Designing a helical minibinder against the Glyoxalase-like domain-containing protein

The target here is the Glyoxalase-like domain-containing protein, and the chosen site sets two demands at once. Its centre is greasy: Leu67, Leu71 and Leu74 on helices, Phe91 and Leu94 on strands, and Val77, Pro78 and Leu81 close by. Around that grease sit groups that want polar or charged partners, among them Lys38, Arg70, Asp80, Glu105 and Glu107. A binder has to cover the first set without stranding the second. Every structure and every binding outcome described here comes from a structure prediction model, not from a measurement.

Target sequence: MTQPPASPAPGPSGAPENRETQETREASGAPVAPLHWKLVIDAVDPHAQADFWAAALGYTVEDNGPLVERLLGLGAVPADLTVEHRGRRAFRDLIAVRHPDDPYEEESGTGLGRRLLFQRVPEVKTVKNRLHLDLHPGEGRREEEVRRLERLGAKVLRHVREPAGSWCVMTDPEGNEYCVH

The starting binder is a 68-residue helical protein. Its helix 2 lies across the leucines and Phe91, helix 3 covers the stretch from Leu74 to Pro78, and helix 4 reaches Pro78, Asp80 and Leu81.

Starting binder sequence: MEEFSDEELERRAERALKRYYSPIEAIQQVATSFFRDNSNSPVALENLRKILIRILRRAGLDEYLEKR

In silico complex, binder last:
Amino acid sequence: MTQPPASPAPGPSGAPENRETQETREASGAPVAPLHWKLVIDAVDPHAQADFWAAALGYTVEDNGPLVERLLGLGAVPADLTVEHRGRRAFRDLIAVRHPDDPYEEESGTGLGRRLLFQRVPEVKTVKNRLHLDLHPGEGRREEEVRRLERLGAKVLRHVREPAGSWCVMTDPEGNEYCVH
Amino acid sequence: MEEFSDEELERRAERALKRYYSPIEAIQQVATSFFRDNSNSPVALENLRKILIRILRRAGLDEYLEKR
């Protein structure tokens, strides 16, 4: 969930869905608030992919355990839609990684900032990505980072060298392309 | 809080499935918001349980409920 379920500061008492209010701010030159977003990535094995990307990015795998245990106790979710992964109960088909410095909901583990959400699909990847991440390890650190990512299960597709710059194209364990600069 | 009518339960389940990409995300988010915004009274928890079960039914995942 990219919704801000944390208690955000109370807004003005005006209605938030009022289109006239939004349009009036734009007509008067008031800025439009940026949209919050998260990236959703389909995966055959979302838990393995979350483990990889958390290690790759230095992100935290969300801990859904308290929420899942509570829902199981209520009889509100079937056990077959849950798993135990790395000692924690989780949803079988859905898991996210979040930036460790960003706020999150403690009971659900849901990140409220920078976040990748992996959801299970039956289909394996067969064509190249139309979206990809660019990783920036810092000046002079590309080769060290590529080796680290390979130890995590990534593969190098190719090294690119052009007059405007160079980078390494890699795939994650499910073949999703990304670049390391 | 009062017991939700069948109509209110269906409305909440339908809204959740339209709002979220997947039924599991809907369950996660509806439950998280409900626990944050409501008491843990027996009526409140039963309302939540009923909403989540309807989400599962509308998503075709109810075959796993109440299996023995």

Each trial below alters the current lead, meaning the best design so far.

1. Trial 1 changes tyrosine 21 to glutamine and threonine 32 to histidine. Tyrosine 21, in a loop, only grazes the target's Gln119, while threonine 32, on helix 2, rests against Glu105 and Ser108. The modelled interaction gets much weaker, and the current lead stays. The model no longer settles on a trustworthy pose, so no new contacts can be read. Histidine's larger ring may fit poorly where threonine sat, but the two changes cannot be separated.

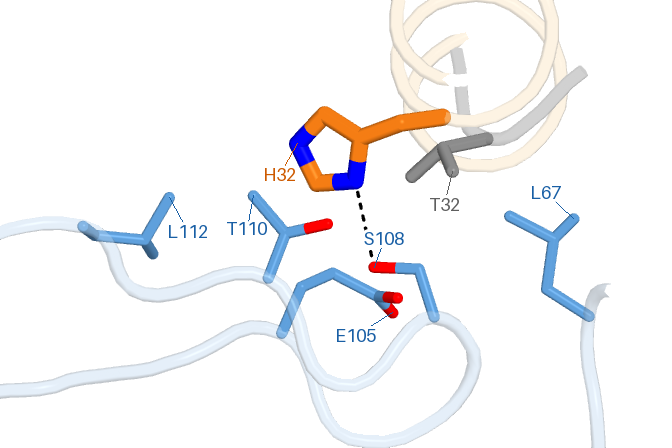
Threonine 32 to histidine, with the old side chain in gray, the new one in orange and target residues Leu67, Glu105, Ser108, Thr110 and Leu112 in blue. These views use one predicted model apiece and draw its polar contacts as dashes; only those that persist from model to model count as bonds in the text.

2. Trial 2 changes arginine 36 to glutamine and arginine 49 to tyrosine. Arginine 36, on helix 2, has a glancing contact with the target's Glu105; arginine 49, on helix 3, lies along Leu74 and Ala76. Much weaker is the verdict on the modelled interaction, so the current lead is kept. Again no reliable pose emerges. Both changes remove a positive charge, which may be part of the cost.

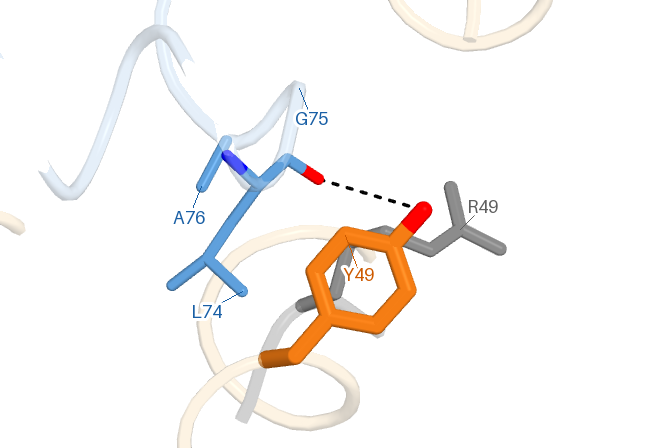
Arginine 49 to tyrosine, shown with target residues Leu74, Gly75 and Ala76.

3. Trial 3 changes glutamine 28 to leucine and arginine 68 to glutamine. Glutamine 28, in the middle of helix 2, touches the target's Leu67 and Phe91 and hydrogen-bonds to Thr110. Arginine 68, at the chain's end, has no lasting contact. This time the modelled interaction gets stronger, and the double change becomes the current lead. Leucine 28 keeps Phe91 but gives up Leu67 and the hydrogen bond, while glutamine 68 now rests on Pro78. A greasy side chain probably suits Phe91 better than an amide does, though the change at 68 may contribute.

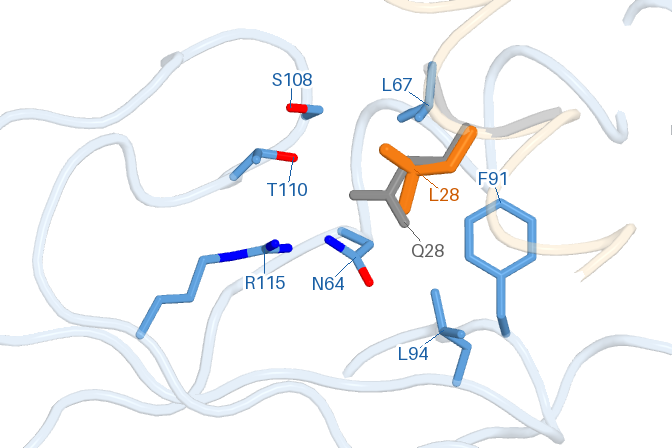
Glutamine 28 to leucine, with target residues Asn64, Leu67, Phe91, Leu94, Ser108, Thr110 and Arg115 drawn.

4. Trial 4 changes leucine 28 to methionine and leucine 56 to isoleucine. Leucine 28 touches only Phe91 of the target, and leucine 56, on helix 3, touches only Pro78. The modelled interaction gets stronger again, and this design takes over as the current lead. Methionine 28 reaches Asn64 and Leu67 as well as Phe91; isoleucine 56 meets Val77 and Leu81 as well as Pro78. Threonine 32 loses its contact with Ser108. Methionine's longer, flexible chain plausibly helps it cover more of the surface, but the trial does not show which change matters more.

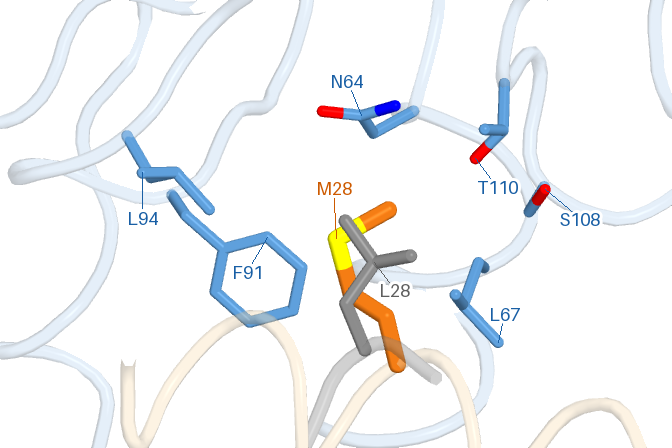
Leucine 28 to methionine beside target residues Asn64, Leu67, Phe91, Leu94, Ser108 and Thr110.

5. Trial 5 changes isoleucine 24 to glutamine and asparagine 40 to glycine. Isoleucine 24, near the start of helix 2, covers the target's Phe91 and Leu94, and asparagine 40, in a loop, hydrogen-bonds to Arg70. The result is a weaker modelled interaction, and the current lead holds. The binder shifts on the surface: glutamine 24 now sits against Leu81, glycine 40 merely brushes Glu105 and Glu107, and glutamate 25 loses its salt bridge with Lys38. A polar amide is likely a poor replacement for isoleucine on grease, and glycine has no side chain with which to bond Arg70.

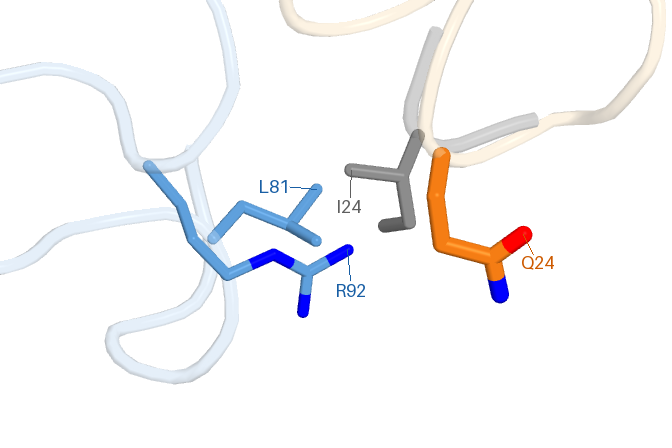
Isoleucine 24 to glutamine, the old binder laid onto the new pose, with target residues Leu81 and Arg92.

6. Trial 6 changes isoleucine 27 to methionine and methionine 28 to arginine. On helix 2, isoleucine 27 covers the target's Val77 and Phe91, and methionine 28 covers Asn64, Leu67 and Phe91. The modelled interaction becomes much weaker; the current lead is unchanged. Methionine 27 keeps Val77 but loses Phe91. Arginine 28 keeps Phe91 and gains a hydrogen bond to Thr110, yet it lies close to the target's Arg115. Repulsion between like charges is a probable part of the loss.

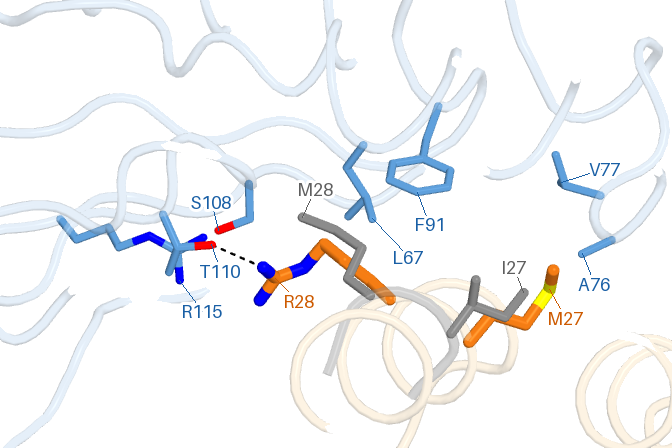
Methionine 28 to arginine and isoleucine 27 to methionine, with target residues Leu67, Ala76, Val77, Phe91, Ser108, Thr110 and Arg115.

7. Trial 7 changes methionine 28 to leucine and isoleucine 53 to methionine. Methionine 28 spans the target's Asn64, Leu67 and Phe91, whereas isoleucine 53, on helix 3, just skims Gly75 and Ala76. The model returns a weaker interaction, so the current lead remains. Leucine 28 touches Phe91 alone, and methionine 53 skims the same two residues as before. The shorter reach at 28 is the likelier cause, though the change at 53 is not ruled out.

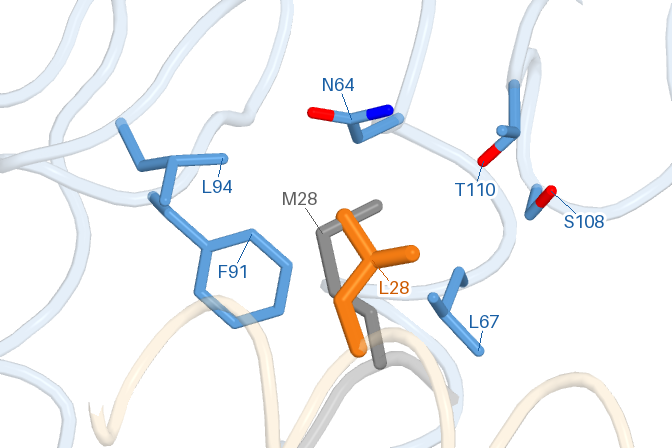
Methionine 28 to leucine, drawn with target residues Asn64, Leu67, Phe91, Leu94, Ser108 and Thr110.

8. Trial 8 changes arginine 49 to methionine and lysine 67 to tyrosine. Arginine 49 lies over the target's Gly75 and Ala76; lysine 67, near the chain's end, grazes Asp80. The modelled interaction drops to much weaker, and the current lead stays in place. Methionine 49 keeps both of its predecessor's contacts, while tyrosine 67 has no steady one. Since contact at 49 survives, the loss of positive charge at both positions is a reasonable suspect.

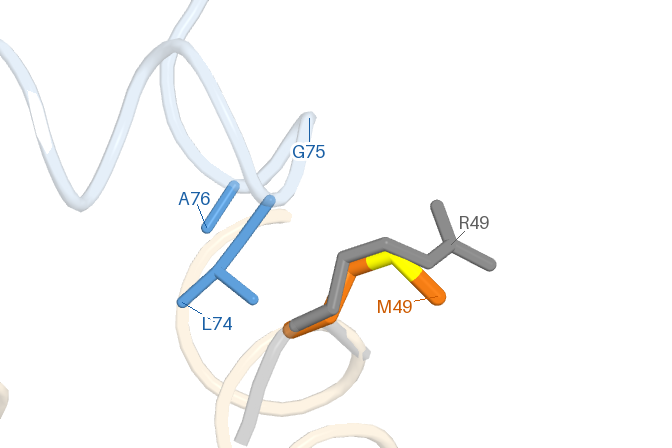
Arginine 49 to methionine over target residues Leu74, Gly75 and Ala76.

9. Trial 9 changes alanine 31 to valine and glutamine 68 to tyrosine. Alanine 31, on helix 2, sits against the target's Leu71, and glutamine 68, at the chain's end, makes no lasting contact in this lead. A much weaker modelled interaction follows, and the current lead is retained. No dependable pose is found. Valine is bulkier than alanine and may crowd the place where helix 2 meets Leu71, but tyrosine 68 could also be to blame.

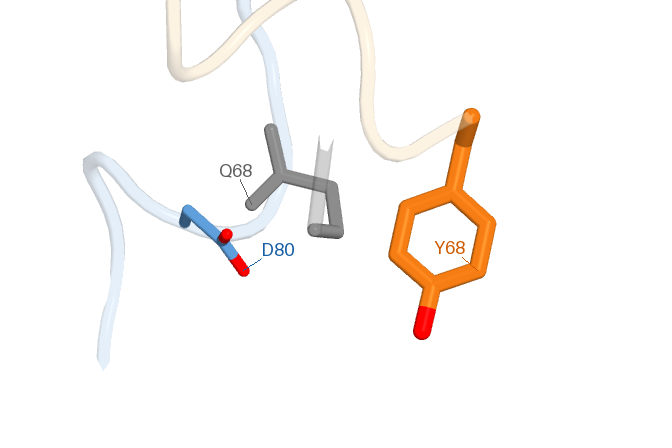
Glutamine 68 to tyrosine, the variant laid onto the earlier design's pose, with target residue Asp80.

10. Trial 10 changes tyrosine 21 to valine and glutamate 25 to aspartate. Tyrosine 21 grazes the target's Gln119. Glutamate 25, on helix 2, forms a salt bridge with Lys38 and lies against Leu94 and Leu117. The modelled interaction gets weaker, leaving the current lead as it was. Valine 21 lightly touches Lys38, Leu117 and Gln119, but aspartate 25 retains only a faint contact with Leu94. The pose shifts, and isoleucine 56 loses Val77 and Leu81. Aspartate carries the same charge on a shorter side chain, which probably explains the lost salt bridge.

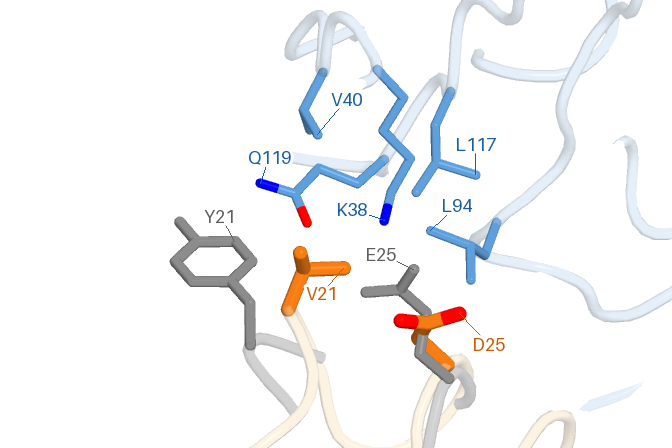
Glutamate 25 to aspartate and tyrosine 21 to valine, with target residues Lys38, Val40, Leu94, Leu117 and Gln119.

11. Trial 11 changes arginine 15 to glutamate and methionine 28 to glutamine. Arginine 15, on helix 1, has no steady contact with the target; methionine 28 holds Asn64, Leu67 and Phe91. Once more the modelled interaction gets weaker, and the current lead survives. Glutamate 15 is also free of the target, while glutamine 28 keeps Phe91 and hydrogen-bonds to Thr110. That bond does not seem to repay the greasy contact lost at Leu67, although the reversed charge at 15 may matter too.

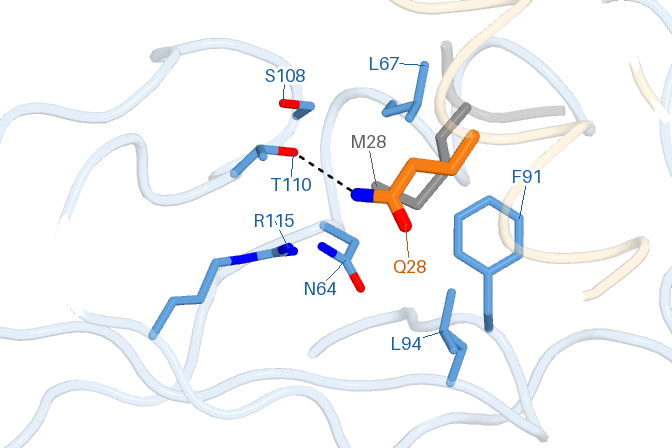
Methionine 28 to glutamine near target residues Asn64, Leu67, Phe91, Leu94, Ser108, Thr110 and Arg115.

12. Trial 12 changes asparagine 40 to glutamate and arginine 49 to lysine. Asparagine 40 hydrogen-bonds to the target's Arg70, and arginine 49 covers Gly75 and Ala76. The modelled interaction is essentially unchanged, so the current lead is not replaced. Glutamate 40 forms a salt bridge with Arg70, and lysine 49 keeps the contacts arginine had, while glutamate 25 loses Leu94. Both new residues can play much the same roles as the old ones, which fits the level result.

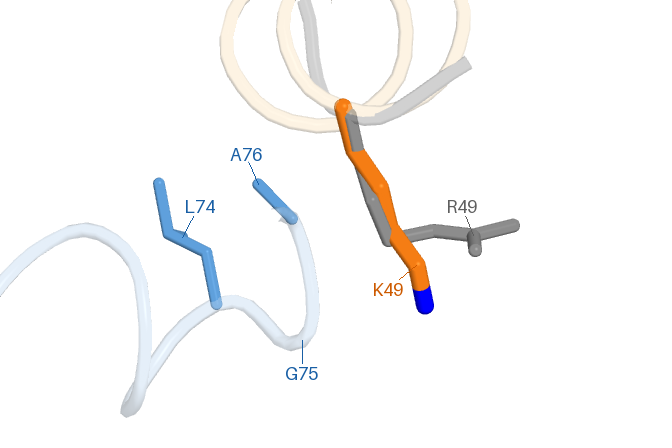
Arginine 49 to lysine, with target residues Leu74, Gly75 and Ala76 drawn.

13. Trial 13 changes leucine 52 and isoleucine 53, neighbours on helix 3, both to phenylalanine. Leucine 52 covers the target's Leu71 and Ala76, and isoleucine 53 skims Gly75 and Ala76. The modelled interaction turns much weaker, and the current lead is kept. Phenylalanine 52 preserves its contacts and phenylalanine 53 presses more firmly on Gly75 and Ala76. Elsewhere, alanine 31 and phenylalanine 35 both lose Leu71, and isoleucine 27 loses Phe91. Two added rings may be too bulky here, disturbing helix 2's fit.

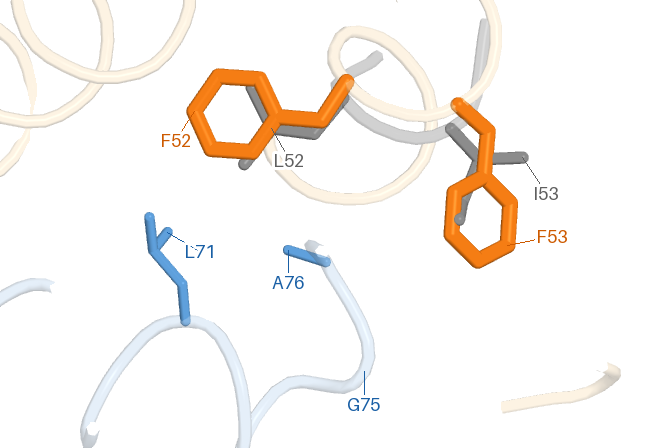
Leucine 52 and isoleucine 53 to phenylalanine against target residues Leu71, Gly75 and Ala76.

14. Trial 14 changes phenylalanine 35 to tyrosine and tyrosine 64 to methionine. Phenylalanine 35, on helix 2, spans the target's Leu67, Arg70, Leu71 and Leu74; tyrosine 64, on helix 4, covers Pro78, Asp80 and Leu81. Much weaker again is the modelled interaction, and the current lead continues. Tyrosine 35 loses Leu71 and Leu74, whereas methionine 64 keeps all its contacts. Asparagine 40 also loses its bond to Arg70. Tyrosine's added hydroxyl is probably unwelcome among leucines, though a share of the loss may come from position 64.

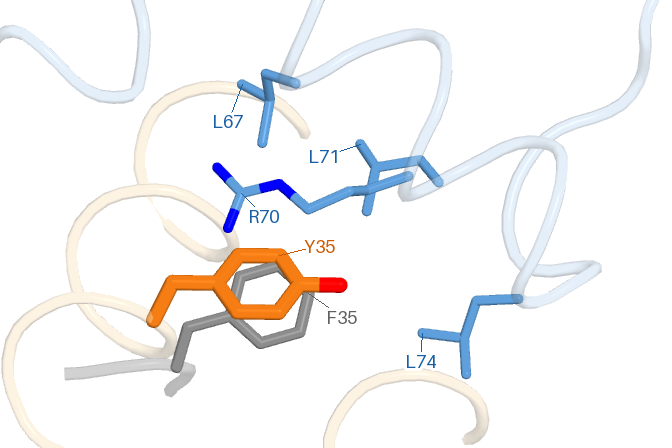
Phenylalanine 35 to tyrosine, shown with target residues Leu67, Arg70, Leu71 and Leu74.

15. Trial 15 changes tyrosine 21 to isoleucine and glutamate 25 to aspartate. As before, tyrosine 21 grazes Gln119 of the target and glutamate 25 pairs with Lys38 while lying against Leu94 and Leu117. The modelled interaction gets weaker, and the current lead is undisturbed. Isoleucine 21 gains real contact with Val40 and Leu117, but aspartate 25 again loses the salt bridge. The new greasy contact apparently does not make up for the shorter acid.

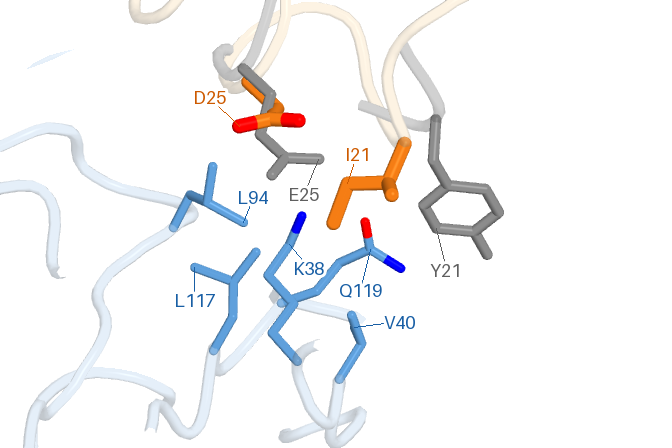
Tyrosine 21 to isoleucine and glutamate 25 to aspartate, with target residues Lys38, Val40, Leu94, Leu117 and Gln119.

16. Trial 16 changes threonine 32 to lysine and isoleucine 56 to aspartate. Threonine 32 lightly touches the target's Leu67, Glu105, Glu107 and Ser108, and isoleucine 56 covers Val77, Pro78 and Leu81. The modelled interaction gets much weaker, and the current lead stands. Lysine 32 gains a salt bridge with Glu105 and a hydrogen bond to Thr110, but aspartate 56 keeps only Pro78 and the pose shifts. A charged group at a greasy spot likely costs more than the new polar contacts return.

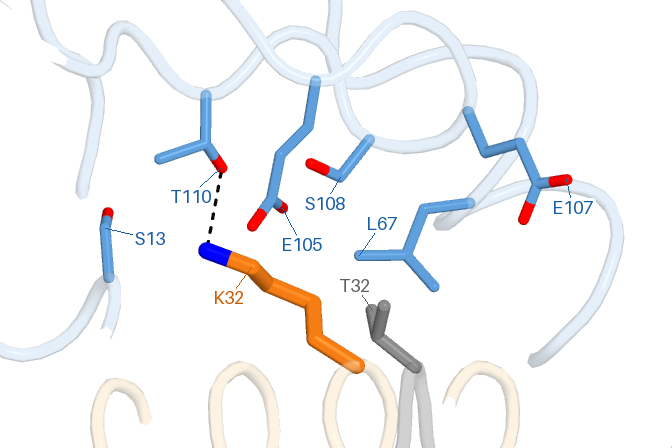
Threonine 32 to lysine among target residues Ser13, Leu67, Glu105, Glu107, Ser108 and Thr110.

17. Trial 17 changes asparagine 40 to tryptophan and glutamine 68 to asparagine. Asparagine 40 bonds to the target's Arg70, and glutamine 68 has no steady partner. The modelled interaction becomes much weaker, with the current lead carried on. Tryptophan 40 lies against Arg70 and Glu107, while asparagine 68 still has no steady partner. The binder shifts, costing isoleucine 24 its hold on Phe91 and Leu94 and glutamate 25 its salt bridge. Tryptophan's bulk may push the loop away from its earlier position.

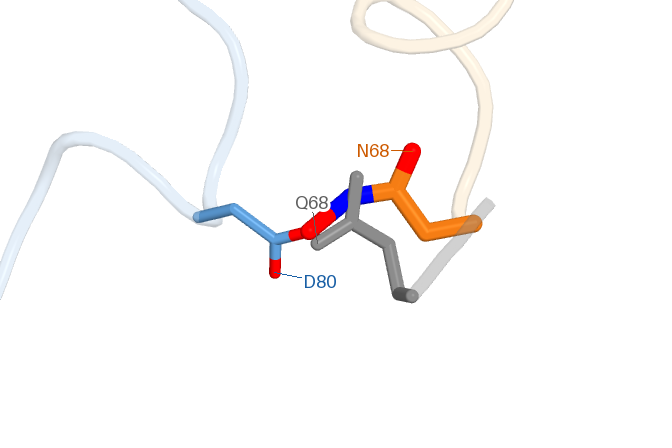
Glutamine 68 to asparagine, with target residue Asp80 drawn.

18. Trial 18 changes isoleucine 27 to phenylalanine and leucine 45 to valine. Isoleucine 27 covers the target's Val77 and Phe91, and leucine 45, on helix 3, covers Leu74. The modelled interaction gets much weaker, and the current lead is not displaced. Both new residues keep their predecessors' contacts, so those contacts do not explain the drop. Nearby, isoleucine 24 loses Phe91, methionine 28 loses Leu67 and leucine 52 loses Leu71; the altered side-chain sizes may disturb the surrounding fit.

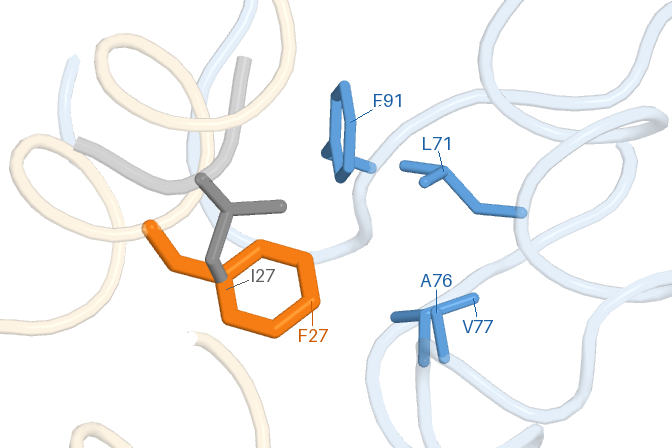
Isoleucine 27 to phenylalanine, with target residues Leu71, Ala76, Val77 and Phe91.

The overall best is therefore the design from trial 4, which differs from the start by methionine 28, isoleucine 56 and glutamine 68. Its modelled interaction is much stronger than the starting binder's, and its predicted interface is confident.

Final binder sequence: MEEFSDEELERRAERALKRYYSPIEAIMQVATSFFRDNSNSPVALENLRKILIRIIRRAGLDEYLEKQ

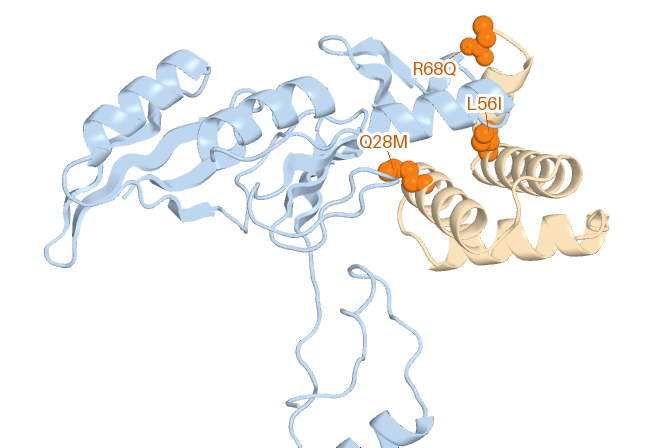
The whole final complex, target in pale blue and binder in pale orange, with the side chains that differ from the start as orange spheres.

What this target wants, as far as the predictions go, is a closely fitted greasy face with a few well-placed polar partners. On helix 2, they favor isoleucine at 24 and 27, methionine at 28, alanine at 31 and phenylalanine at 35, together covering Leu67, Leu71, Leu74, Phe91 and Leu94. Position 28 is the best explored: leucine, glutamine and arginine all accompany weaker predictions than methionine, although always alongside a second change. On helix 3, leucine 45, leucine 52 and isoleucine 56 cover Leu71, Leu74 and the Val77 to Leu81 stretch, and on helix 4, leucine 61, tyrosine 64 and leucine 65 cover Pro78, Asp80 and Leu81.

The polar needs are specific. Position 25 favors glutamate, long enough to reach Lys38; aspartate loses that bridge in both trials, each time beside a change at 21. Position 40 favors a side chain that can bond to Arg70, with asparagine and glutamate predicted to serve about equally. Position 49 favors a basic residue: lysine matches arginine, while tyrosine and methionine appear only in much weaker designs.

The predictions advise against polar or charged groups where the binder meets grease, and against extra bulk in a helix that already fits. They also caution that a new salt bridge or hydrogen bond need not pay for lost greasy contact. Because every trial pairs two changes, these remain leanings to test one at a time, not settled rules.